Engineer: The target is ribosomal protein L38E from the large subunit of Ignicoccus, with this sequence: MQSFEELDKRVLSQPNKNVVRCKVTKGAEKSKVKVITSRRMYVIIIPTEKLDEVLNAIKEKTGCENVEIYE

The starting design is a 91-residue minibinder: SNSFAALYGALDPDTVRQIADQLKKKDPKLYKIFVKFVEGLKTGDKDLLKEAAKEAAGVPKIMKAIEKLLESGDIQDLYDVMDAFDDVADQ

Modelled complex:
């Protein structure tokens, strides 16, 4: 899994997505987003300036409330 | 709980490669431990997994995560091991 677009297409837009938790490591320029489902862990690296947009999209599509943010 | 070889199928190959590449540059000793851990999963070799945990004694977060996985065989504990390796690779 290399990008949010790939994550969205292959995971977030699928009807049977059981997202258990999300973990974020926020960096100055790049942030790492981990999406853990009942079946797999996905890791993407995104520009930090897009972090809020990406997290909002994940929340809207999955309803994931267990988001842990680390800096 | 699934067999350890079945758990290997739950790993995203790009995630494994990302962690391996980061560790190889940052901490070659921990890189070798990670490779051993992944090989143990891939082959279903519980002794390799135990050896990886023992070698990770200097990094308790990783050692404890592997030991918990060995005890449970649970997929969420596998993700905790991957997360622990990734966290250390980021530092």
């Amino acid at each position: 899994m290399q990008s949010f677009e790939e994550l969205d297409k292959r995971v977030l837009s699928q009807p049977n997505k059981n997202v258990v938790r999300c973990k974020v490591t926020k960096g100055a320029e790049k942030s790492k987003v981990k999406v853990i489902t009942s079946r797999r862990m996905y890791v993407i690296i995104i520009p930090t300036e897009k972090l809020d947009e990406v997290l909002n999209a994940i929340k809207e599509k999955t309803g994931c409330e267990n988001v842990e943010i680390y800096e | 709980s699934n067999s350890f070889a079945a758990l290997y199928g739950a790993l995203d190959p790009d995630t494994v490669r990302q962690i391996a590449d980061q560790l190889k540059k940052k901490d070659p000793k921990l890189y070798k431990i990670f490779v051993k851990f992944v090989e143990g999963l891939k082959t279903g070799d519980k002794d390799l997994l135990k050896e990886a945990a023992k070698e990770a004694a200097g990094v308790p977060k990783i050692m404890k995560a592997i030991e918990k996985l060995l005890e449970s065989g649970d997929i969420q504990d596998l993700y905790d091991v991957m997360d622990a390796f990734d966290d250390v690779a980021d530092q």

Where does it sit?

Analyst: It covers a face of the target's strands that carries the basic Arg21, Lys23, Lys32, Lys34 and Arg40 and the nonpolar Ile36 and Met41, next to a loop bearing Arg39. The binder's sixth helix offers Asp80, Asp83, Asp86, Asp87 and Asp90 for salt bridges, while its residues 9 to 15 reach target Met1, Arg40 and Val43. All structures and binding effects here are computed predictions, not laboratory measurements.

Engineer: What happens with binder Asp12 to Glu and Tyr79 to Phe?

Analyst: The modelled interaction gets much stronger, and this candidate becomes the parent sequence. The longer Glu12, in a binder loop, keeps the hydrogen bond to the target's Met1 backbone and also reaches its Tyr42. Phe79 gives up tyrosine's bonds to the backbone of target Arg39 and Arg40, but still rests against both, along with Ile36 and Met41. Either change could account for the gain.

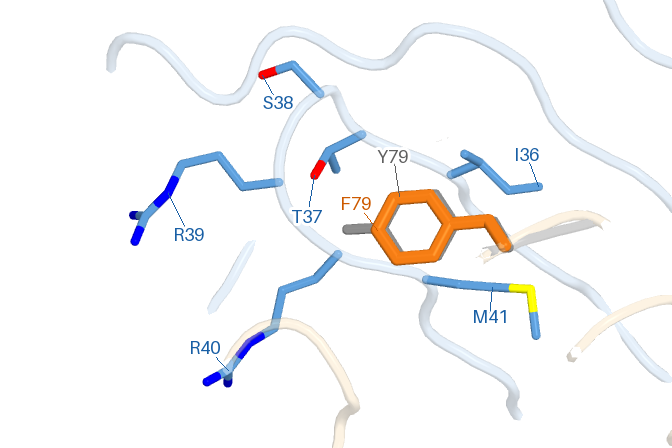
Tyr79 to Phe, with the old side chain in gray, the new in orange and target Ile36 through Met41 in blue. Only one of the repeated predictions is pictured each time, with dashes for its possible hydrogen bonds; the text counts only contacts that most of the models share.

Engineer: What about Ala10 to Thr, Asp80 to Glu and Asp86 to Glu?

Analyst: Together they are predicted to diminish binding sharply, so the parent stays. Thr10 only grazes the target, as alanine does. Glu80 still pairs with target Arg21, and Glu86 with target Lys32 and Lys34. Binder Glu12 gains a salt bridge to target Arg40, but the hydrogen bonds from Gly9 to target Arg40 and Glu12 to target Met1 disappear, which may contribute.

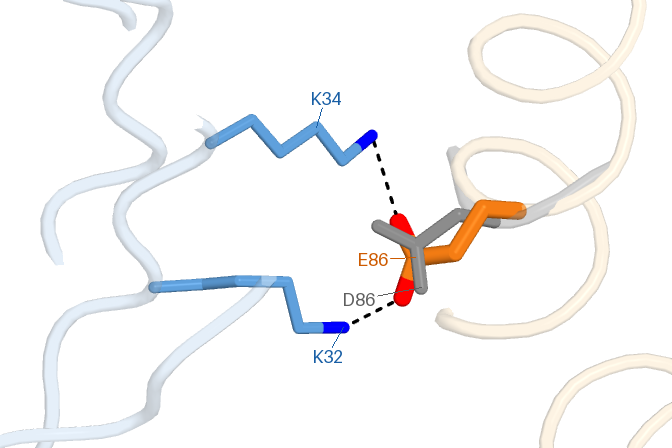
Asp86 to Glu beside target Lys32 and Lys34.

Engineer: And Gln76 to Asn with Asp83 to Asn?

Analyst: That candidate is a far poorer predicted binder and is dropped. The shorter Asn76 loses the hydrogen bond to the target's Thr37 backbone. Neutral Asn83 trades salt bridges with target Lys23 and Lys34 for a hydrogen bond to Lys34. Lost reach and lost charge are both plausible causes.

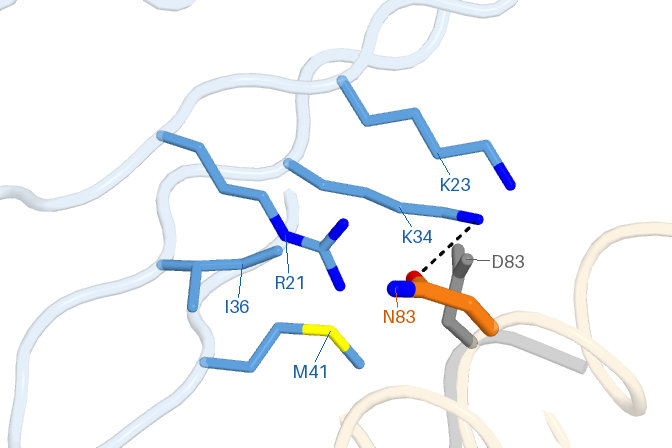
Asp83 to Asn near target Arg21, Lys23 and Lys34.

Engineer: How do Ala10 to Glu and Phe79 to Glu fare?

Analyst: The predicted effect is strongly negative, and neither is kept. Glu10, in the first helix, gains a salt bridge to target Arg39. Glu79 bonds to the target's Met41 backbone but loses the ring's contact with Ile36 and Arg39. A carboxylate probably suits this partly nonpolar patch poorly, despite the arginines nearby.

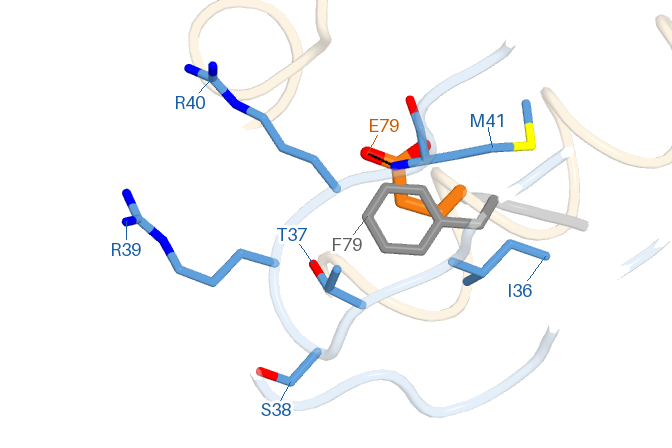
Phe79 to Glu among target Ile36 through Met41.

Engineer: What of Asp83 to Glu with Asp87 to Thr?

Analyst: The modelled interaction gets much weaker, so the parent stands. Glu83 keeps target Lys23 but switches from Lys34 to Arg21, while Thr87 loses the bridges to both lysines. Target Lys34 is thus left without a partner at either position, a likely cost that new contact between binder Asp90 and target Thr25 does not offset.

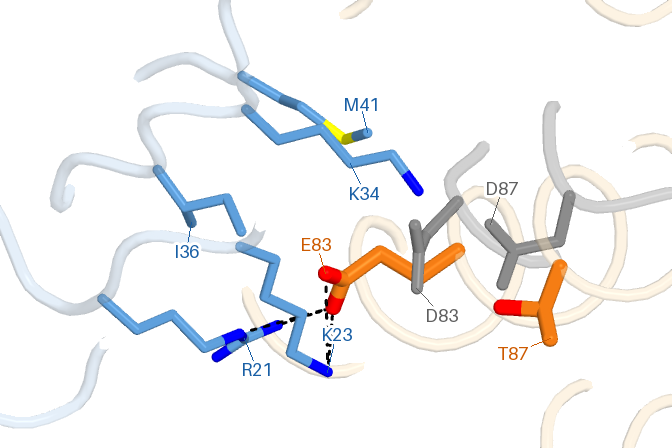
Asp83 to Glu and Asp87 to Thr near target Arg21, Lys23 and Lys34.

Engineer: Suppose the changes are Ile75 to Phe and Phe79 to Leu?

Analyst: They are predicted to be very harmful and are discarded. Phe75 lies against target Arg39, as isoleucine does, but Leu79 no longer reaches target Ile36 or Met41. Hydrogen bonds from binder Gly9, Glu12 and Gln76 also vanish, suggesting that the binder settles differently.

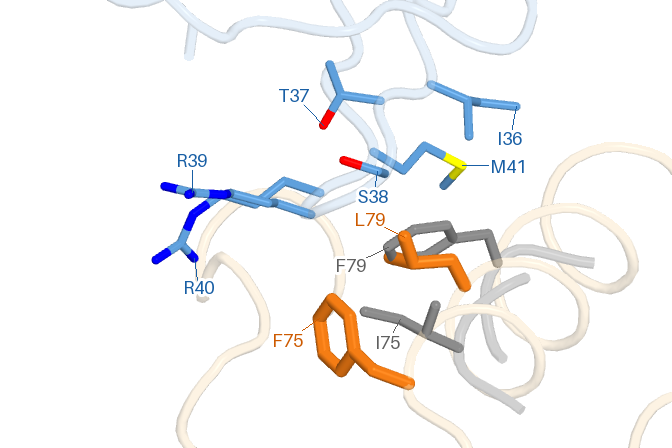
Phe79 to Leu and Ile75 to Phe beside target Ile36 through Met41.

Engineer: And Ala10 to Asn with Phe79 to Lys?

Analyst: Predicted binding falls steeply, leaving the parent in place. Asn10 bonds to the backbone of target Arg39, and Lys79 to that of target Thr37 and Ser38. However, the ring's packing with target Arg39 and Met41 goes, as do hydrogen bonds from binder Glu12 and Gln76. As with glutamate, new polar bonds may be a poor substitute for a broad aromatic face.

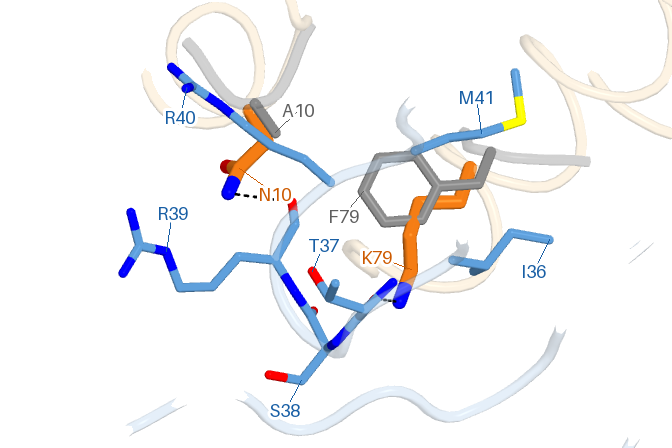
Phe79 to Lys and Ala10 to Asn with target Ile36 through Met41.

Engineer: What does Thr15 to Ser with Phe79 to Leu give?

Analyst: A poorer predicted binder, which is not carried forward. Ser15, in the second helix, turns glancing contact into hydrogen bonds with the backbone of target Met41 and Val43. Leu79 holds target Ile36 this time but again misses Met41, perhaps because it covers less surface than the ring.

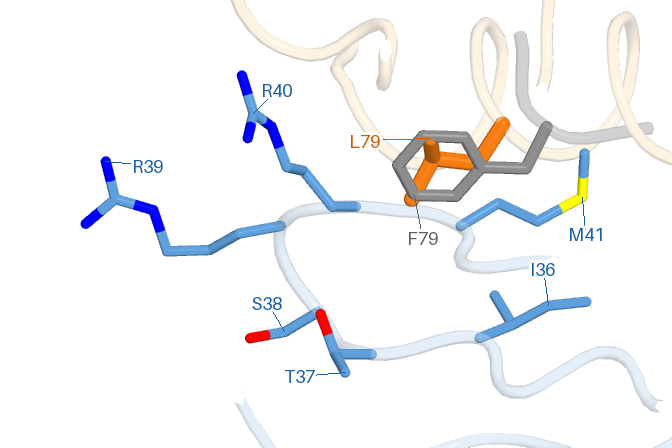
Phe79 to Leu near target Ile36, Arg39, Arg40 and Met41.

Engineer: How about Asp14 to Asn, Ile75 to Trp and Asp83 to Glu?

Analyst: The predicted effect is strongly negative, and the parent remains. This candidate cannot be placed reliably on the target, so there are no trustworthy contacts to explain the result. In the parent, these positions meet target Met1, Arg39 and the Lys23 and Lys34 pair, respectively.

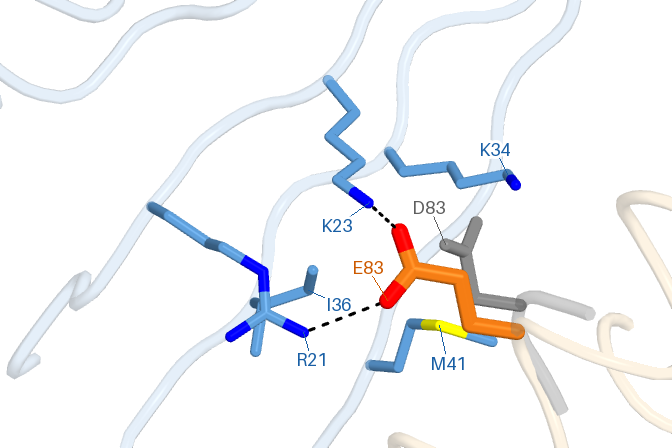
Asp83 to Glu with target Arg21, Lys23 and Lys34.

Engineer: What comes of Gly9 to Pro, Ala10 to Ser and Ile75 to Arg?

Analyst: They are predicted to boost binding, and all three enter the parent sequence. Pro9 keeps the backbone hydrogen bond to target Arg40 and may stiffen this end of the first helix. Ser10 adds a hydrogen bond to the target's Arg39 backbone, where alanine only brushes past. Arg75 lies along that same arginine, as isoleucine does. The new bond is a plausible contributor, but no change is isolated.

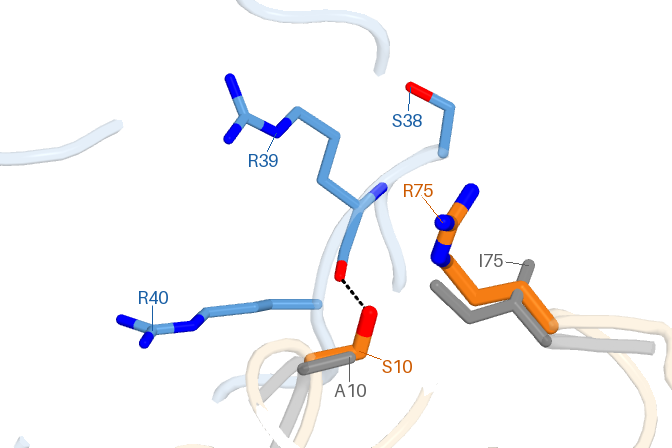
Ala10 to Ser and Ile75 to Arg beside target Ser38, Arg39 and Arg40.

Engineer: From that parent, what about Gln18 to Met and Gln76 to Asn?

Analyst: The modelled interaction gets weaker, so neither stays. Met18, in the second helix, settles against target Val43 and Ile45, whereas glutamine makes little contact. Asn76 again loses the bond to target Thr37, which may outweigh the added nonpolar packing.

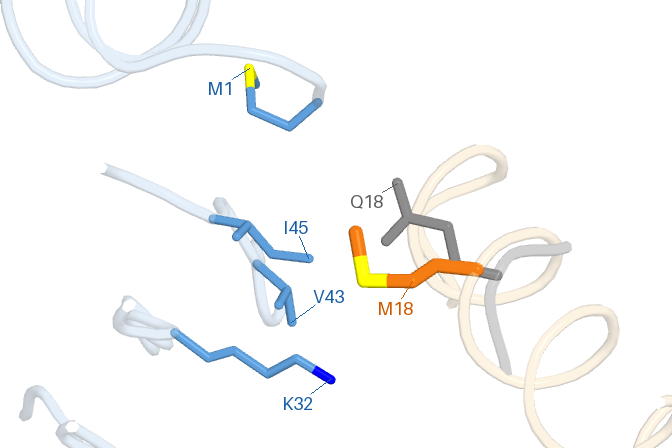
Gln18 to Met near target Met1, Val43 and Ile45.

Engineer: And Arg17 to Lys with Asp90 to Ser?

Analyst: The pair is predicted to be harmful and is set aside. Neither residue at position 17 engages the target consistently. Ser90 replaces a salt bridge to target Lys32 with a hydrogen bond, so lost charge attraction is the likelier cause.

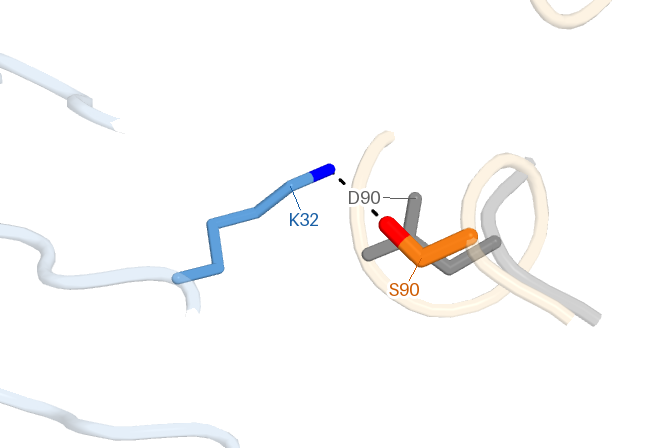
Asp90 to Ser beside target Lys32.

Engineer: How do Pro9 to Leu, Asp14 to Asn and Asp83 to Asn turn out?

Analyst: They make a far poorer predicted binder, and the parent holds. Leu9 loses the backbone bond to target Arg40, neighbouring Ser10 loses its bond to target Arg39, and Asn14 scarcely meets target Met1. Asn83 again forfeits its salt bridges. Removing the charge of Asp14 from near target Glu6 should ease repulsion, but does not rescue the candidate.

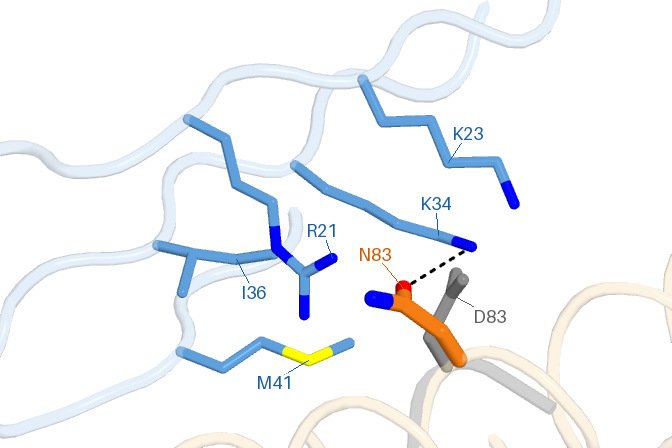
Asp83 to Asn among target Lys23, Lys34 and Met41.

Engineer: What about Arg17 to Asn and Asp87 to Ser?

Analyst: These are predicted to diminish binding greatly and are not kept. Position 17 still has no lasting partner, while Ser87 loses the salt bridges to target Lys23 and Lys34. Taken with the Thr87 candidate, this suggests that negative charge matters here.

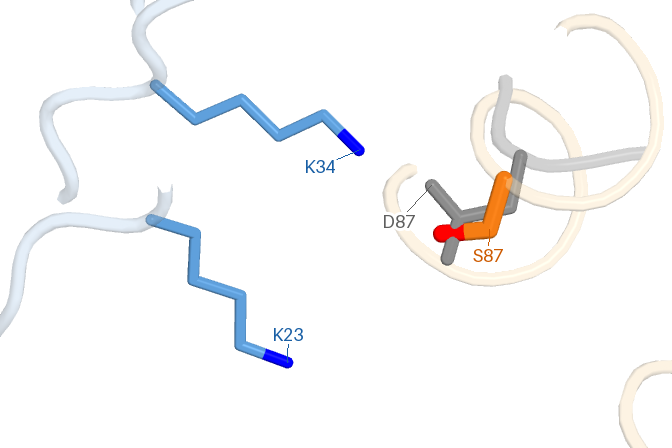
Asp87 to Ser beside target Lys23 and Lys34.

Engineer: And Ser10 to Ala, Glu12 to Asp and Leu41 to Ile?

Analyst: The predicted effect is negative, so the parent is unchanged. Ala10 cannot make serine's bond to target Arg39. Asp12 forms a salt bridge with target Arg40 and still touches Tyr42, but lets go of Met1. Binder position 41, in the third helix, has no persistent target contact either way, so the lost hydrogen bonds are the more likely explanation.

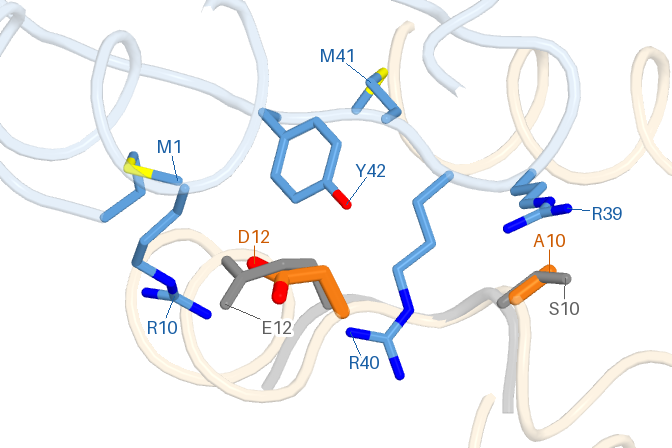
Glu12 to Asp and Ser10 to Ala near target Met1, Arg39, Arg40 and Tyr42.

Engineer: What if Ser10 to Ala comes with Gln76 to Met?

Analyst: The modelled interaction weakens, and both are dropped. Met76 gains contact with target Ile36, but the hydrogen bonds to the target's Thr37 and Arg39 backbone are gone. Those backbone groups seem better served by polar side chains.

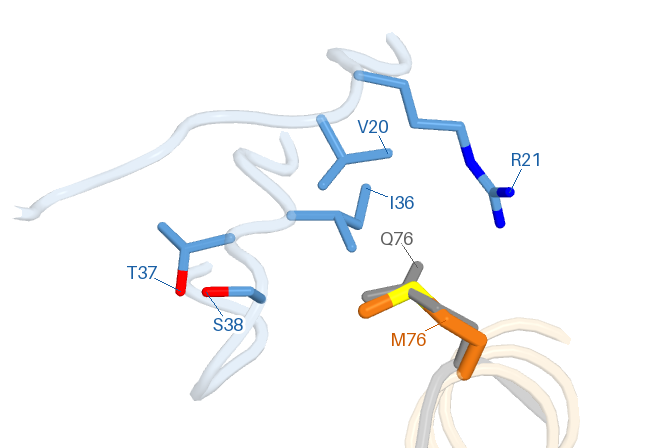
Gln76 to Met near target Ile36, Thr37 and Ser38.

Engineer: How about Asp14 to Ser, Gln22 to Glu and Asp87 to Glu?

Analyst: That combination is predicted to be very harmful, so the parent stays. Ser14 keeps the hydrogen bond to target Met1 but loses the packing, and Glu22 gains a salt bridge to target Lys32. Glu87 pairs with target Lys23 but no longer Lys34, hinting that length matters at position 87 as well as charge.

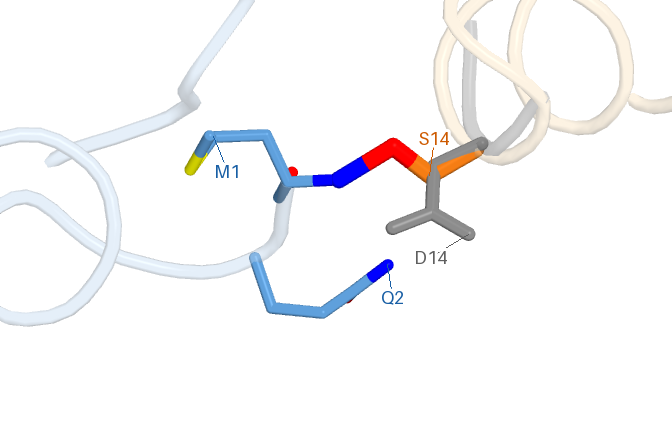
Asp14 to Ser beside target Met1 and Gln2.

Engineer: And Glu12 to Ile with Phe79 to Leu?

Analyst: This is a poorer predicted binder and is not adopted. Ile12 still rests against target Arg40 and Tyr42, but its nonpolar side chain cannot hydrogen-bond to Met1. Leu79 once more misses target Met41, and binder Gln76 loses its bond to target Thr37. Any of these losses could contribute.

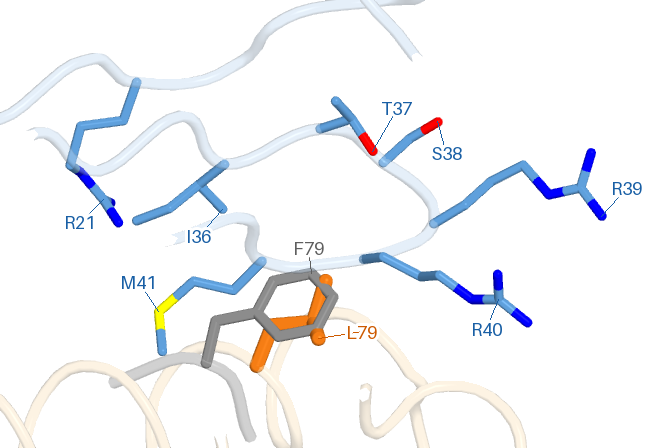
Phe79 to Leu with target Arg21 and Ile36 through Met41.

Engineer: Which design is best overall?

Analyst: The one carrying Gly9 to Pro, Ala10 to Ser, Asp12 to Glu, Ile75 to Arg and Tyr79 to Phe. It is a far better predicted binder than the start, with a confidently modelled interface: SNSFAALYPSLEPDTVRQIADQLKKKDPKLYKIFVKFVEGLKTGDKDLLKEAAKEAAGVPKIMKAIEKLLESGDRQDLFDVMDAFDDVADQ

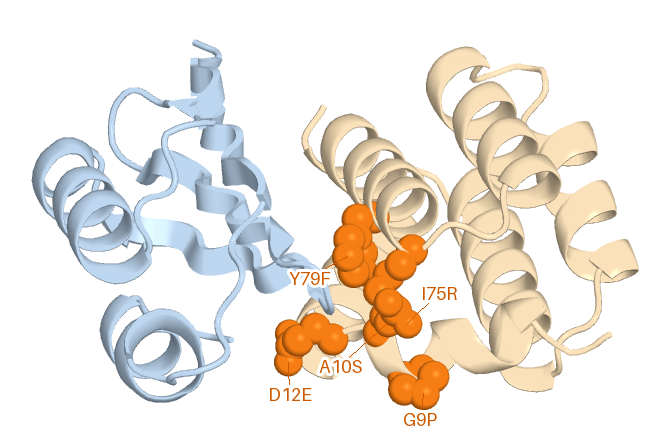
The whole complex, with the target in pale blue, the binder in pale orange and side chains that differ from the start as orange spheres.

Engineer: So what does this target want from a binder?

Analyst: The predictions favor an acidic helix laid along its basic strands: Asp80 facing target Arg21, Asp83 and Asp87 each bridging target Lys23 and Lys34, Asp86 spanning target Lys32 and Lys34, and Asp90 meeting target Lys32. Beside that row, they favor the aromatic Phe79 across target Ile36, Arg39, Arg40 and Met41. They also favor hydrogen bonds to the target's backbone from polar side chains of suitable reach, namely Ser10, Glu12, Asp14 and Gln76, with Pro9 and Arg75 accommodated at target Arg40 and Arg39.

Because the changes come in groups, each preference is an inference. Still, the predictions argue against neutralizing positions 83, 87 or 90, lengthening the helix's aspartates, replacing the ring at 79 with leucine or a charged residue, and giving up those backbone hydrogen bonds for extra nonpolar contact.